# Side-chain swaps in a minibinder designed against RimM

The target was ribosome maturation factor RimM from Sphingobacteriaceae.

Target sequence: MKSEEFVEIGYITKTHGLKGDVQVAFSYHEPEKLKMNAVFLEIGGKMVPYFVSSFKLSQQTTGYFLFEDIDHIDKAKALVKKRIFLQQKTMPKKKKEEFTFKDLQGFVVVDLQHGELGQIESVREYPQQFLATVNYQEKEVLFPLSEDFIEDIDIANRILKIELPEGLLDVYLS

Starting minibinder: QRRFSEEELLEYFLSLAERAARDFVETGDKEAIREFLEYFAERVDGRTFSRLFRELIEMIKELRQ

The predicted pose of the binder on its target:
């Protein structure tokens, strides 16, 4: 699929019990946040979907899966050493109710044309938008936090990637 | 009661942007920019606001040429 991207989340290490469960070692740092009603195994260079009947997280890095139609240890053995993926689209993001653009205060802003601008010093909420400020070269630059300008939000690394209107920084620097 | 078309209303908003741009270019006072942006941040949707923001920057660039 030309538009499909996958993220590796772990690796099947061994069978678990006699009923077809498998043990997974997670490479993803927050496995408890993953939505795993279906996962993909890489088999013969193809991404093959497996639907999850049950999942239990034992420790931060270990989980136990039972897949539909994998109902005996012999079937589970065929999955040992397979890599497990999720579609990029299903990877967790902060819930809308827990994250707003006001939470971007302190993020490092990286503009596509000018590179790193600095950290967001303030975010002010208005009825239908948020305005942010950064201190760039000792000038306070005010700009909207809008889908029209935002290219990506990397919450884990606290980076906001944007493309500001051409000339905006020149307005503030002169 | 008279209602403006969307185009008439946008033209009025753009005239306000031009005045803010001229005030900034003539005075160098960034407060003209802040006041314009905060005024519209209270009053228009995000799509309209982003357009007005882009147009303000472009008007300033044109006035400085």
């Amino acid at each position: 699929m030309k538009s499909e991207e996958f993220v590796e989340i772990g690796y099947i290490t061994k069978t678990h019990g006699l009923k077809g469960d498998v043990q997974v070692a997670f490479s993803y740092h927050e496995p408890e946040k993953l939505k795993m009603n279906a996962v993909f195994l890489e088999i013969g260079g193809k991404m093959v979907p497996y639907f999850v009947s049950s999942f239990k997280l034992s420790q931060q890095t270990t989980g136990y899966f039972l897949f539909e139609d994998i109902d005996h240890i012999d079937k589970a053995k065929a999955l040992v050493k397979k890599r497990i993926f999720l579609q990029q689209k299903t990877m967790p993001k902060k819930k809308k109710e827990e994250f707003t653009f006001k939470d971007l205060q302190g993020f490092v802003v990286v503009d596509l044309q000018h590179g790193e601008l600095g950290q967001i010093e303030s975010v002010r909420e208005y009825p239908q938008q948020f305005l942010a400020t950064v201190n760039y070269q000792e000038k306070e630059v005010l700009f909207p936090l809008s889908e029209d300008f935002i290219e990506d939000i990397d919450i884990a690394n606290r980076i906001l990637k944007i493309e500001l209107p051409e000339g905006l920084l020149d307005v503030y620097l002169s | 009661q008279r209602r403006f078309s969307e185009e008439e209303l946008l033209e009025y908003f753009l005239s306000l942007a031009e005045r803010a741009a001229r005030d900034f270019v003539e005075t160098g006072d960034k407060e003209a920019i802040r006041e314009f942006l905060e005024y519209f941040a209270e009053r228009v949707d995000g799509r309209t606001f982003s357009r007005l923001f882009r147009e303000l920057i472009e008007m300033i660039k044109e006035l400085r040429q």

All structures and effects on binding were computed, and none was tested experimentally.

## Val44Ala and Ile57Leu

This mutant was predicted to bind less tightly than the starting design, which remained the running best. In the binder's third helix, Ile57 had rested against target Gly167, Leu168 and Val171, whereas leucine met Pro165 and Leu168. Binder positions 41 and 44 also lost backbone hydrogen bonds to target Gln129, so either looser anchoring or altered packing could have been responsible.

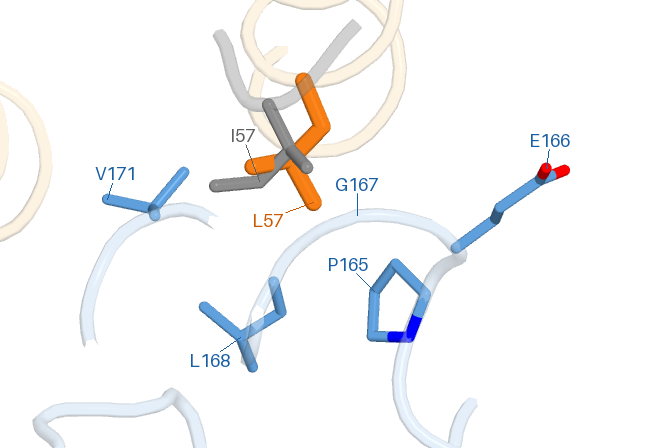
Ile57Leu near target Pro165, Leu168 and Val171, with the old side chain gray, the new one orange and target residues blue. Each close-up shows one of several predicted models, with close polar atoms joined by dashes; the discussion ignores those that don't recur across predictions.

## Glu42His and Phe53Leu

The modeled interface was likely worse than that of the running best. Binder His42 kept glutamate's contact with target Tyr126. In the third helix, Leu53 retained target Pro144, Phe149 and Leu168 but lost Phe143 and Pro165, suggesting that it underfilled a hydrophobic patch suited to a broad ring.

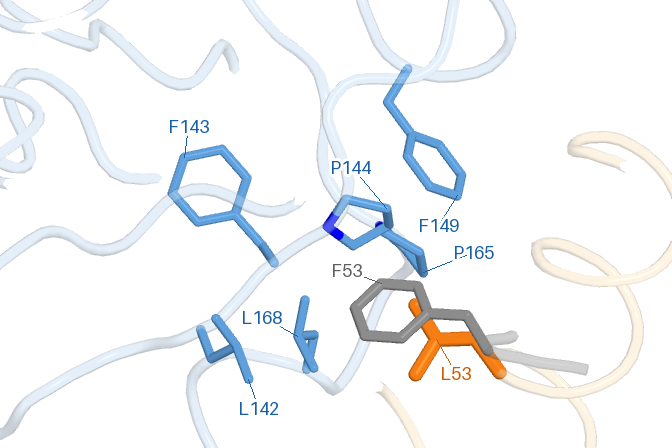
Phe53Leu beside target Phe143, Pro144, Phe149, Pro165 and Leu168.

## Asp45Asn, Gly46Ser, Glu58Arg and Lys61Arg

Predicted engagement of the target intensified, and this mutant became the running best. Binder Lys61 had hydrogen-bonded to the backbone of target Glu166, while arginine formed a salt bridge with that residue and lay against Gly167. Contacts at the other three positions were unchanged. Together the swaps made the binder more positive, which may have suited the acidic target loops facing its third helix.

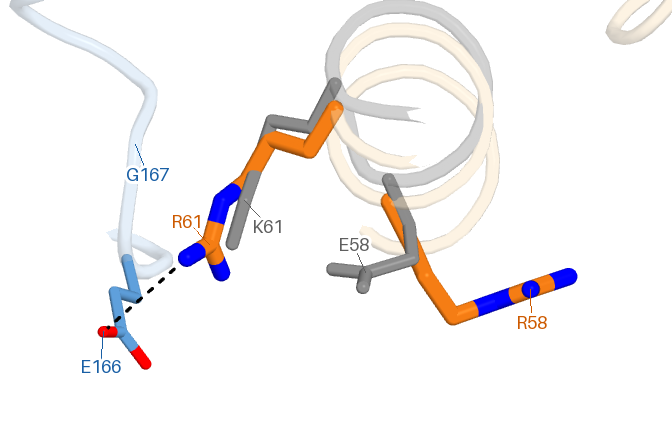
Lys61Arg and Glu58Arg, shown with target Glu166 and Gly167.

## Ser46Asp and Arg64Ala

This mutant looked like a step backward in the models and was dropped. At the start of the binder's third helix, Asp46 made new hydrogen bonds but placed a negative charge near target Glu147 and Asp148. Ala64 gave up arginine's hydrogen bond to target Ser174, and binder Glu38 lost its salt bridge to target Arg124. Repulsion and lost bonds plausibly outweighed the gains.

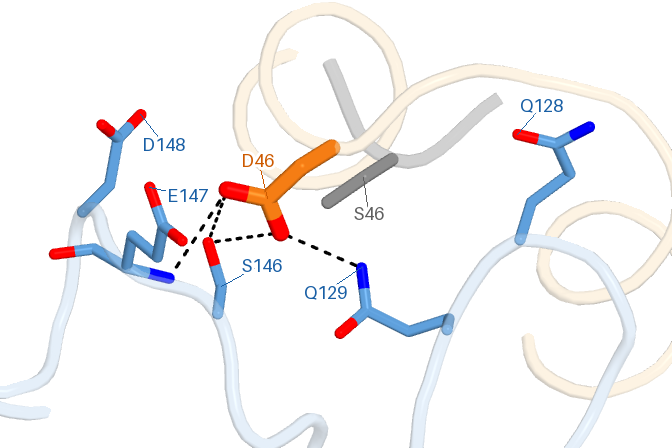
Ser46Asp near target Gln129, Ser146, Glu147 and Asp148.

## Arg34Met and Arg54Tyr

By prediction, this mutant may well have bound less tightly than the running best. In the binder's second helix, Met34 settled against target Leu142, which arginine had only grazed. Tyr54 kept target Phe149 and added Pro165, although binder Ser50 lost Phe149. Removing two positive charges near acidic target residues may have cost more than the added packing returned.

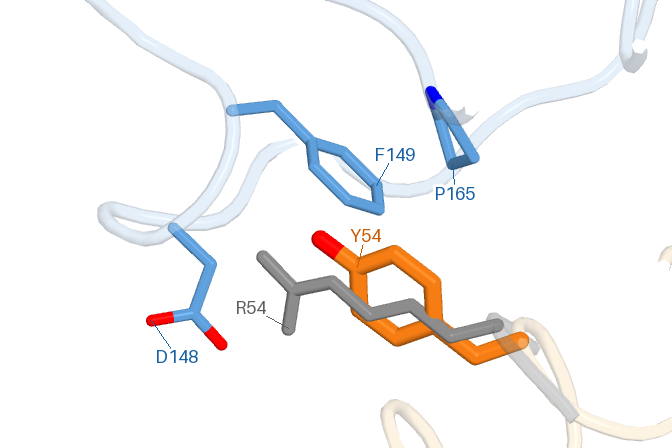
Arg54Tyr beside target Asp148, Phe149 and Pro165.

## Glu38Ile and Glu42Asp

The computed interface was likely poorer than that of the running best. Both positions lay on the binder's second helix, facing a target strand. Ile38 traded the salt bridge with target Arg124 for contact with Tyr126, while the shorter Asp42 scarcely reached that ring. Isoleucine apparently offered too little in return.

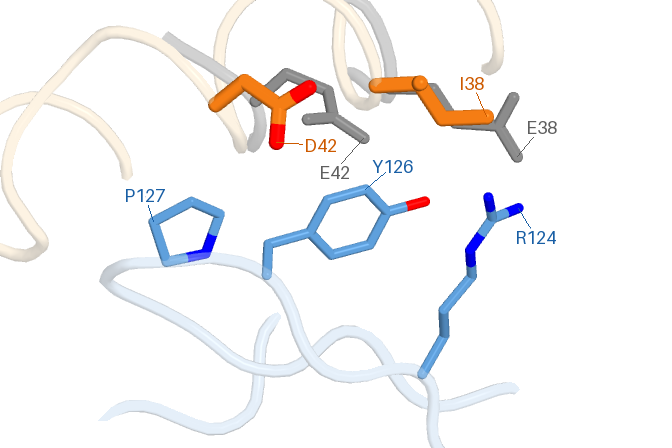
Glu38Ile and Glu42Asp near target Arg124, Tyr126 and Pro127.

## Glu38Leu and Glu42Phe

Modeled engagement waned sharply relative to the running best. Binder Leu38 also exchanged the salt bridge to target Arg124 for contact with Tyr126, and Phe42 covered Tyr126 and Pro127. Binder Ala41 lost target Leu131. Extra hydrophobic bulk around the tyrosine did not appear to replace the charge pair.

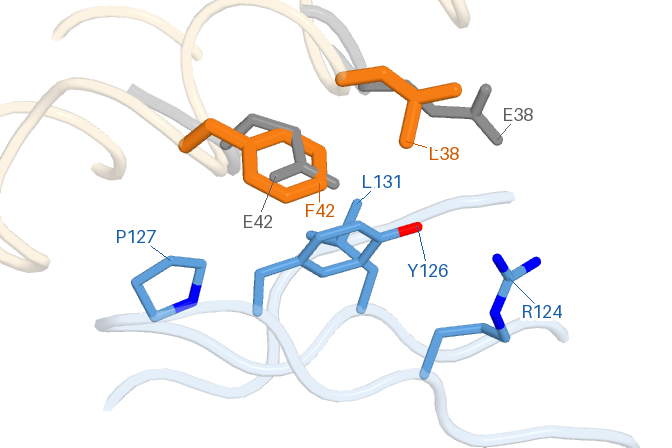
Glu38Leu and Glu42Phe with target Arg124, Tyr126, Pro127 and Leu131.

## Gln1Leu, Arg3Gly and Arg64Gln

This mutant looked like an improvement in the predictions and became the running best. Binder positions 1 and 3 stayed clear of the target before and after. Near the C-terminus, Gln64 only brushed target Ser174, to which arginine had hydrogen-bonded. The contacts did not explain the gain.

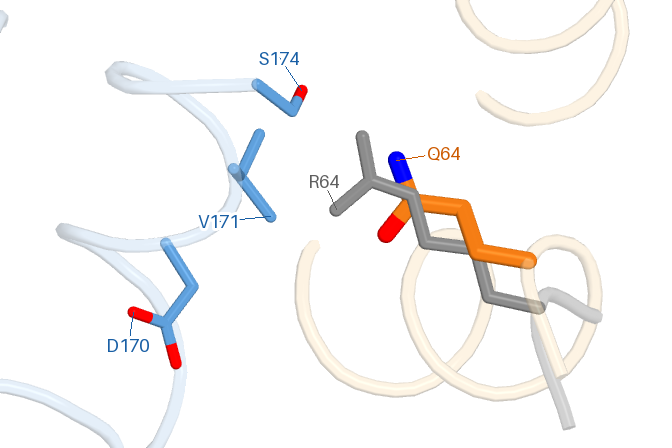
Arg64Gln near target Asp170, Val171 and Ser174.

## Glu42Met, Asn45Tyr and Arg54Asn

This mutant was expected to bind far less tightly than the running best. Binder Met42 added target Pro127 to its Tyr126 contact, Tyr45 in the loop leaned on target Gln128, and Asn54 kept target Phe149. These contacts did not account for the decline, although losing the positive charge at binder position 54 may have contributed.

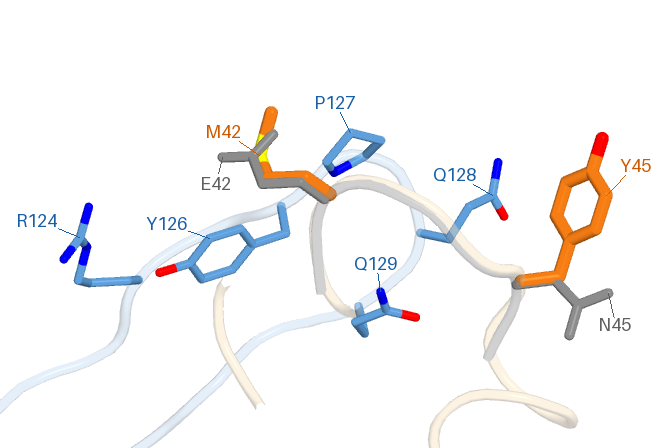
Glu42Met and Asn45Tyr beside target Tyr126, Pro127 and Gln128.

## Ser46Phe and Ser50Asp

The predicted interface was much worse than that of the running best. Binder Ser50 had hydrogen-bonded to target Ser146 and Asp148 and touched Phe149. Aspartate lost all of these and set its charge near Asp148, a probable source of repulsion. Binder Phe46 pressed a bulky ring against target Ser146, which serine had only skimmed.

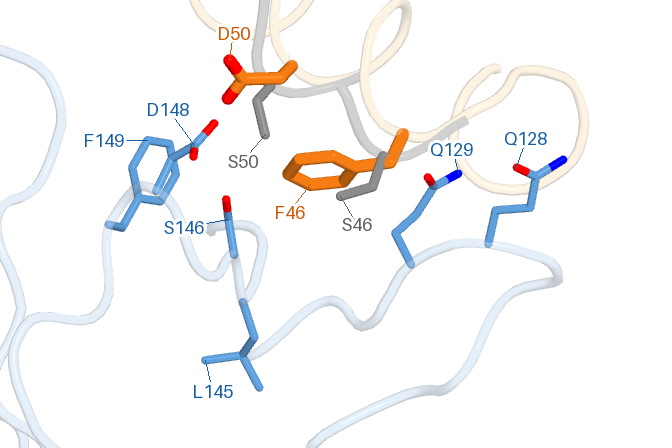
Ser46Phe and Ser50Asp near target Ser146, Asp148 and Phe149.

## Val44Asn, Phe49Asn and Phe53Glu

Computed engagement fell far below that of the running best, and the binder could no longer be placed reliably. Binder Val44 had made a backbone hydrogen bond to target Gln129, Phe49 had covered target Gln129, Leu131 and Pro144, and Phe53 had filled the adjoining hydrophobic patch. Polar replacements probably removed the nonpolar center of the interface.

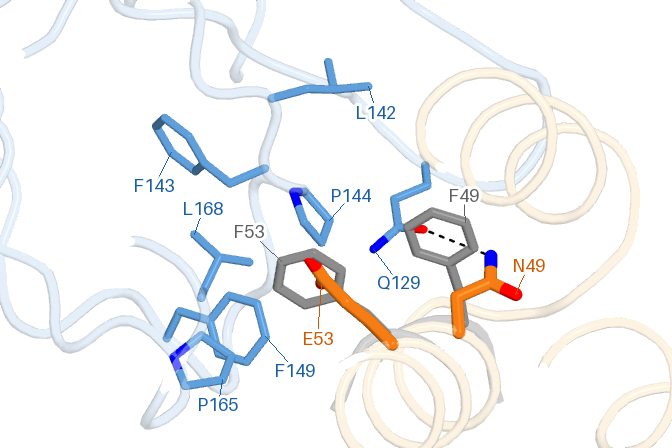
Phe49Asn and Phe53Glu with target Gln129, Phe143, Pro144 and Phe149.

## Ser15Arg and Ser50Val

The models made this mutant look like an improvement, and it became the running best. Binder Val50 gave up serine's hydrogen bonds but stayed against target Asp148 and Phe149, where a small nonpolar group may have suited the aromatic ring. Position 15, in the first helix, remained outside the interface. Binder Arg34 also gained a salt bridge to target Glu140, so the source of the gain was uncertain.

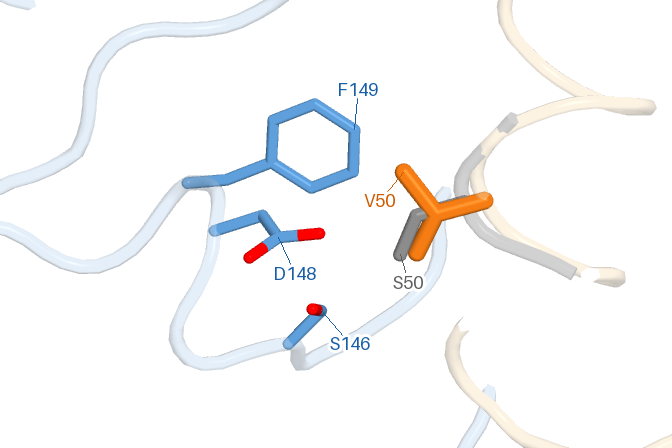
Ser50Val beside target Ser146, Asp148 and Phe149.

## Phe24Leu, Leu37Tyr, Glu42Met and Arg54Met

Predicted binding was likely weaker than for the running best. In the binder's first helix, Leu24 lost phenylalanine's contact with target Val171. Tyr37 and Met54 kept target Leu142 and Phe149, respectively, while Met42 added Pro127 alongside Tyr126. No single cause stood out, though binder position 54 had again lost its charge.

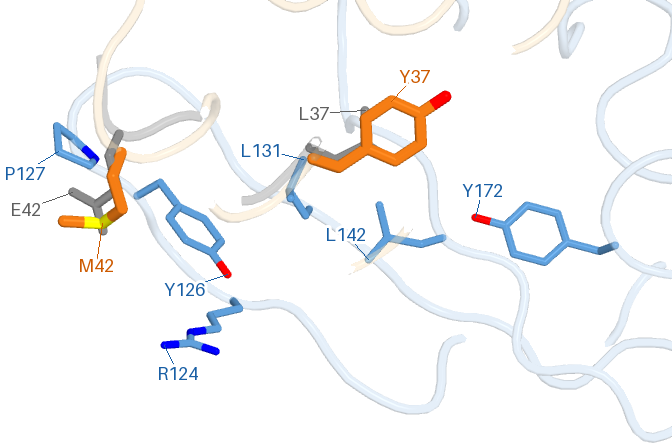
Leu37Tyr and Glu42Met near target Tyr126, Pro127 and Leu142.

## Phe13Ala and Phe24Val

The modeled interface was likely better, and this mutant became the running best. Binder position 13 had no lasting target contact in either form, and Val24 no longer reached target Val171. Binder Ala41 lost target Leu131, while binder Lys30 no longer sat near target Lys139. Relief of that repulsion may have helped, but the contacts offered no firm explanation.

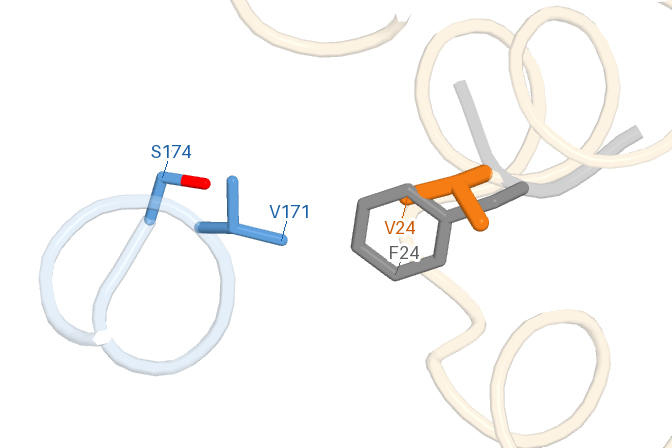
Phe24Val, shown with target Val171 and Ser174.

## Ala41Ile, Asn45Gln and Phe53Met

Predicted engagement dropped steeply from the running best. Binder Met53 lost target Phe149 and Pro165, and Gln45 remained peripheral. Ile41 added packing against target Gln129 and Leu131, but binder Val44 and Ser46 lost their backbone hydrogen bonds to Gln129, and Leu37 lost target Leu142. The larger residue 41 may have wedged the surfaces apart while methionine underfilled the hydrophobic patch.

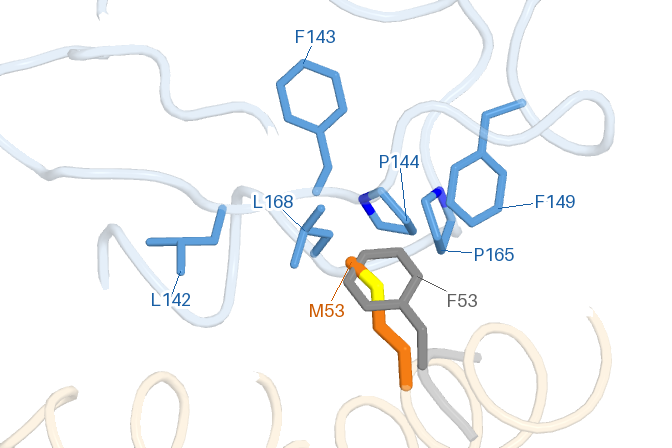
Phe53Met beside target Phe143, Pro144, Phe149, Pro165 and Leu168.

## Glu38Tyr and Glu42Asp

In the models this mutant looked about even with the running best, and it was not carried forward. Binder Tyr38 gave up the salt bridge but spread across target Arg124, Leu131 and Leu142, while Asp42 maintained contact with target Tyr126. The broad ring may have compensated for the charge pair in a way that isoleucine and leucine had not.

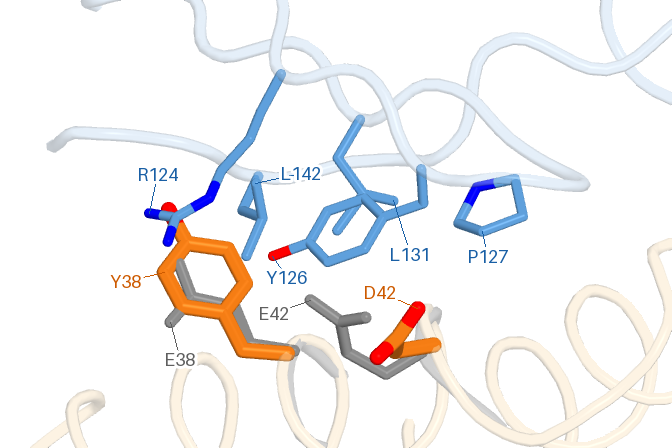
Glu38Tyr and Glu42Asp with target Arg124, Tyr126, Leu131 and Leu142.

## Final design

The best design carried Gln1Leu, Arg3Gly, Phe13Ala, Ser15Arg, Phe24Val, Asp45Asn, Gly46Ser, Ser50Val, Glu58Arg, Lys61Arg and Arg64Gln. It was predicted to bind far better than the starting design, with a confidently modeled interface. In that model, binder Arg61 paired with target Asp170, and binder Gln64 hydrogen-bonded to target Ser174.

Final sequence: LRGFSEEELLEYALRLAERAARDVVETGDKEAIREFLEYFAERVNSRTFVRLFRELIRMIRELQQ

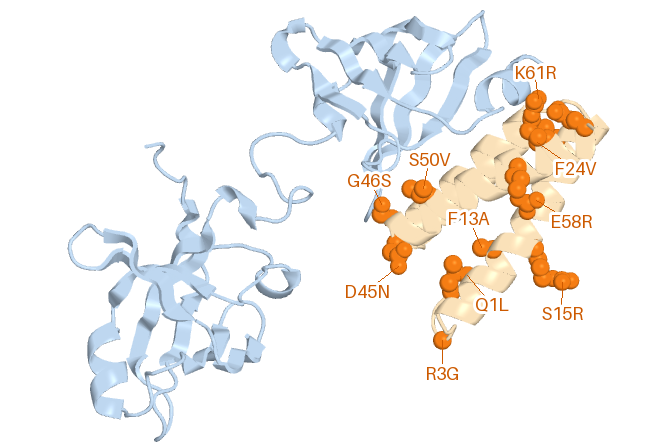
The final complex, with the target pale blue, the binder pale orange and side chains that differ from the start as orange spheres.

## What the predictions favored

Because swaps were always combined, preferences at single positions remained inferences. The predictions favored an aromatic center, with binder Phe49 and Phe53 covering the target surface around Leu131, Phe143, Pro144, Phe149, Pro165 and Leu168. Aliphatic binder residues flanked it: Leu37 on target Leu142, Val50 on Phe149, Ile57 on Leu168 and Ile60 on Val171. Small residues at binder positions 41 and 46, together with Val44, preserved backbone hydrogen bonds to target Gln129.

At the edges, the models favored binder Glu38 opposite target Arg124, with tyrosine a possible alternative, and Glu42 against target Tyr126. They also favored arginine at binder positions 54 and 61, near the target's acidic residues. Changes to avoid were acids at binder positions 46 and 50, bulk at 41 and 46, large hydrophobic residues at 42, and smaller or polar replacements for the central phenylalanines.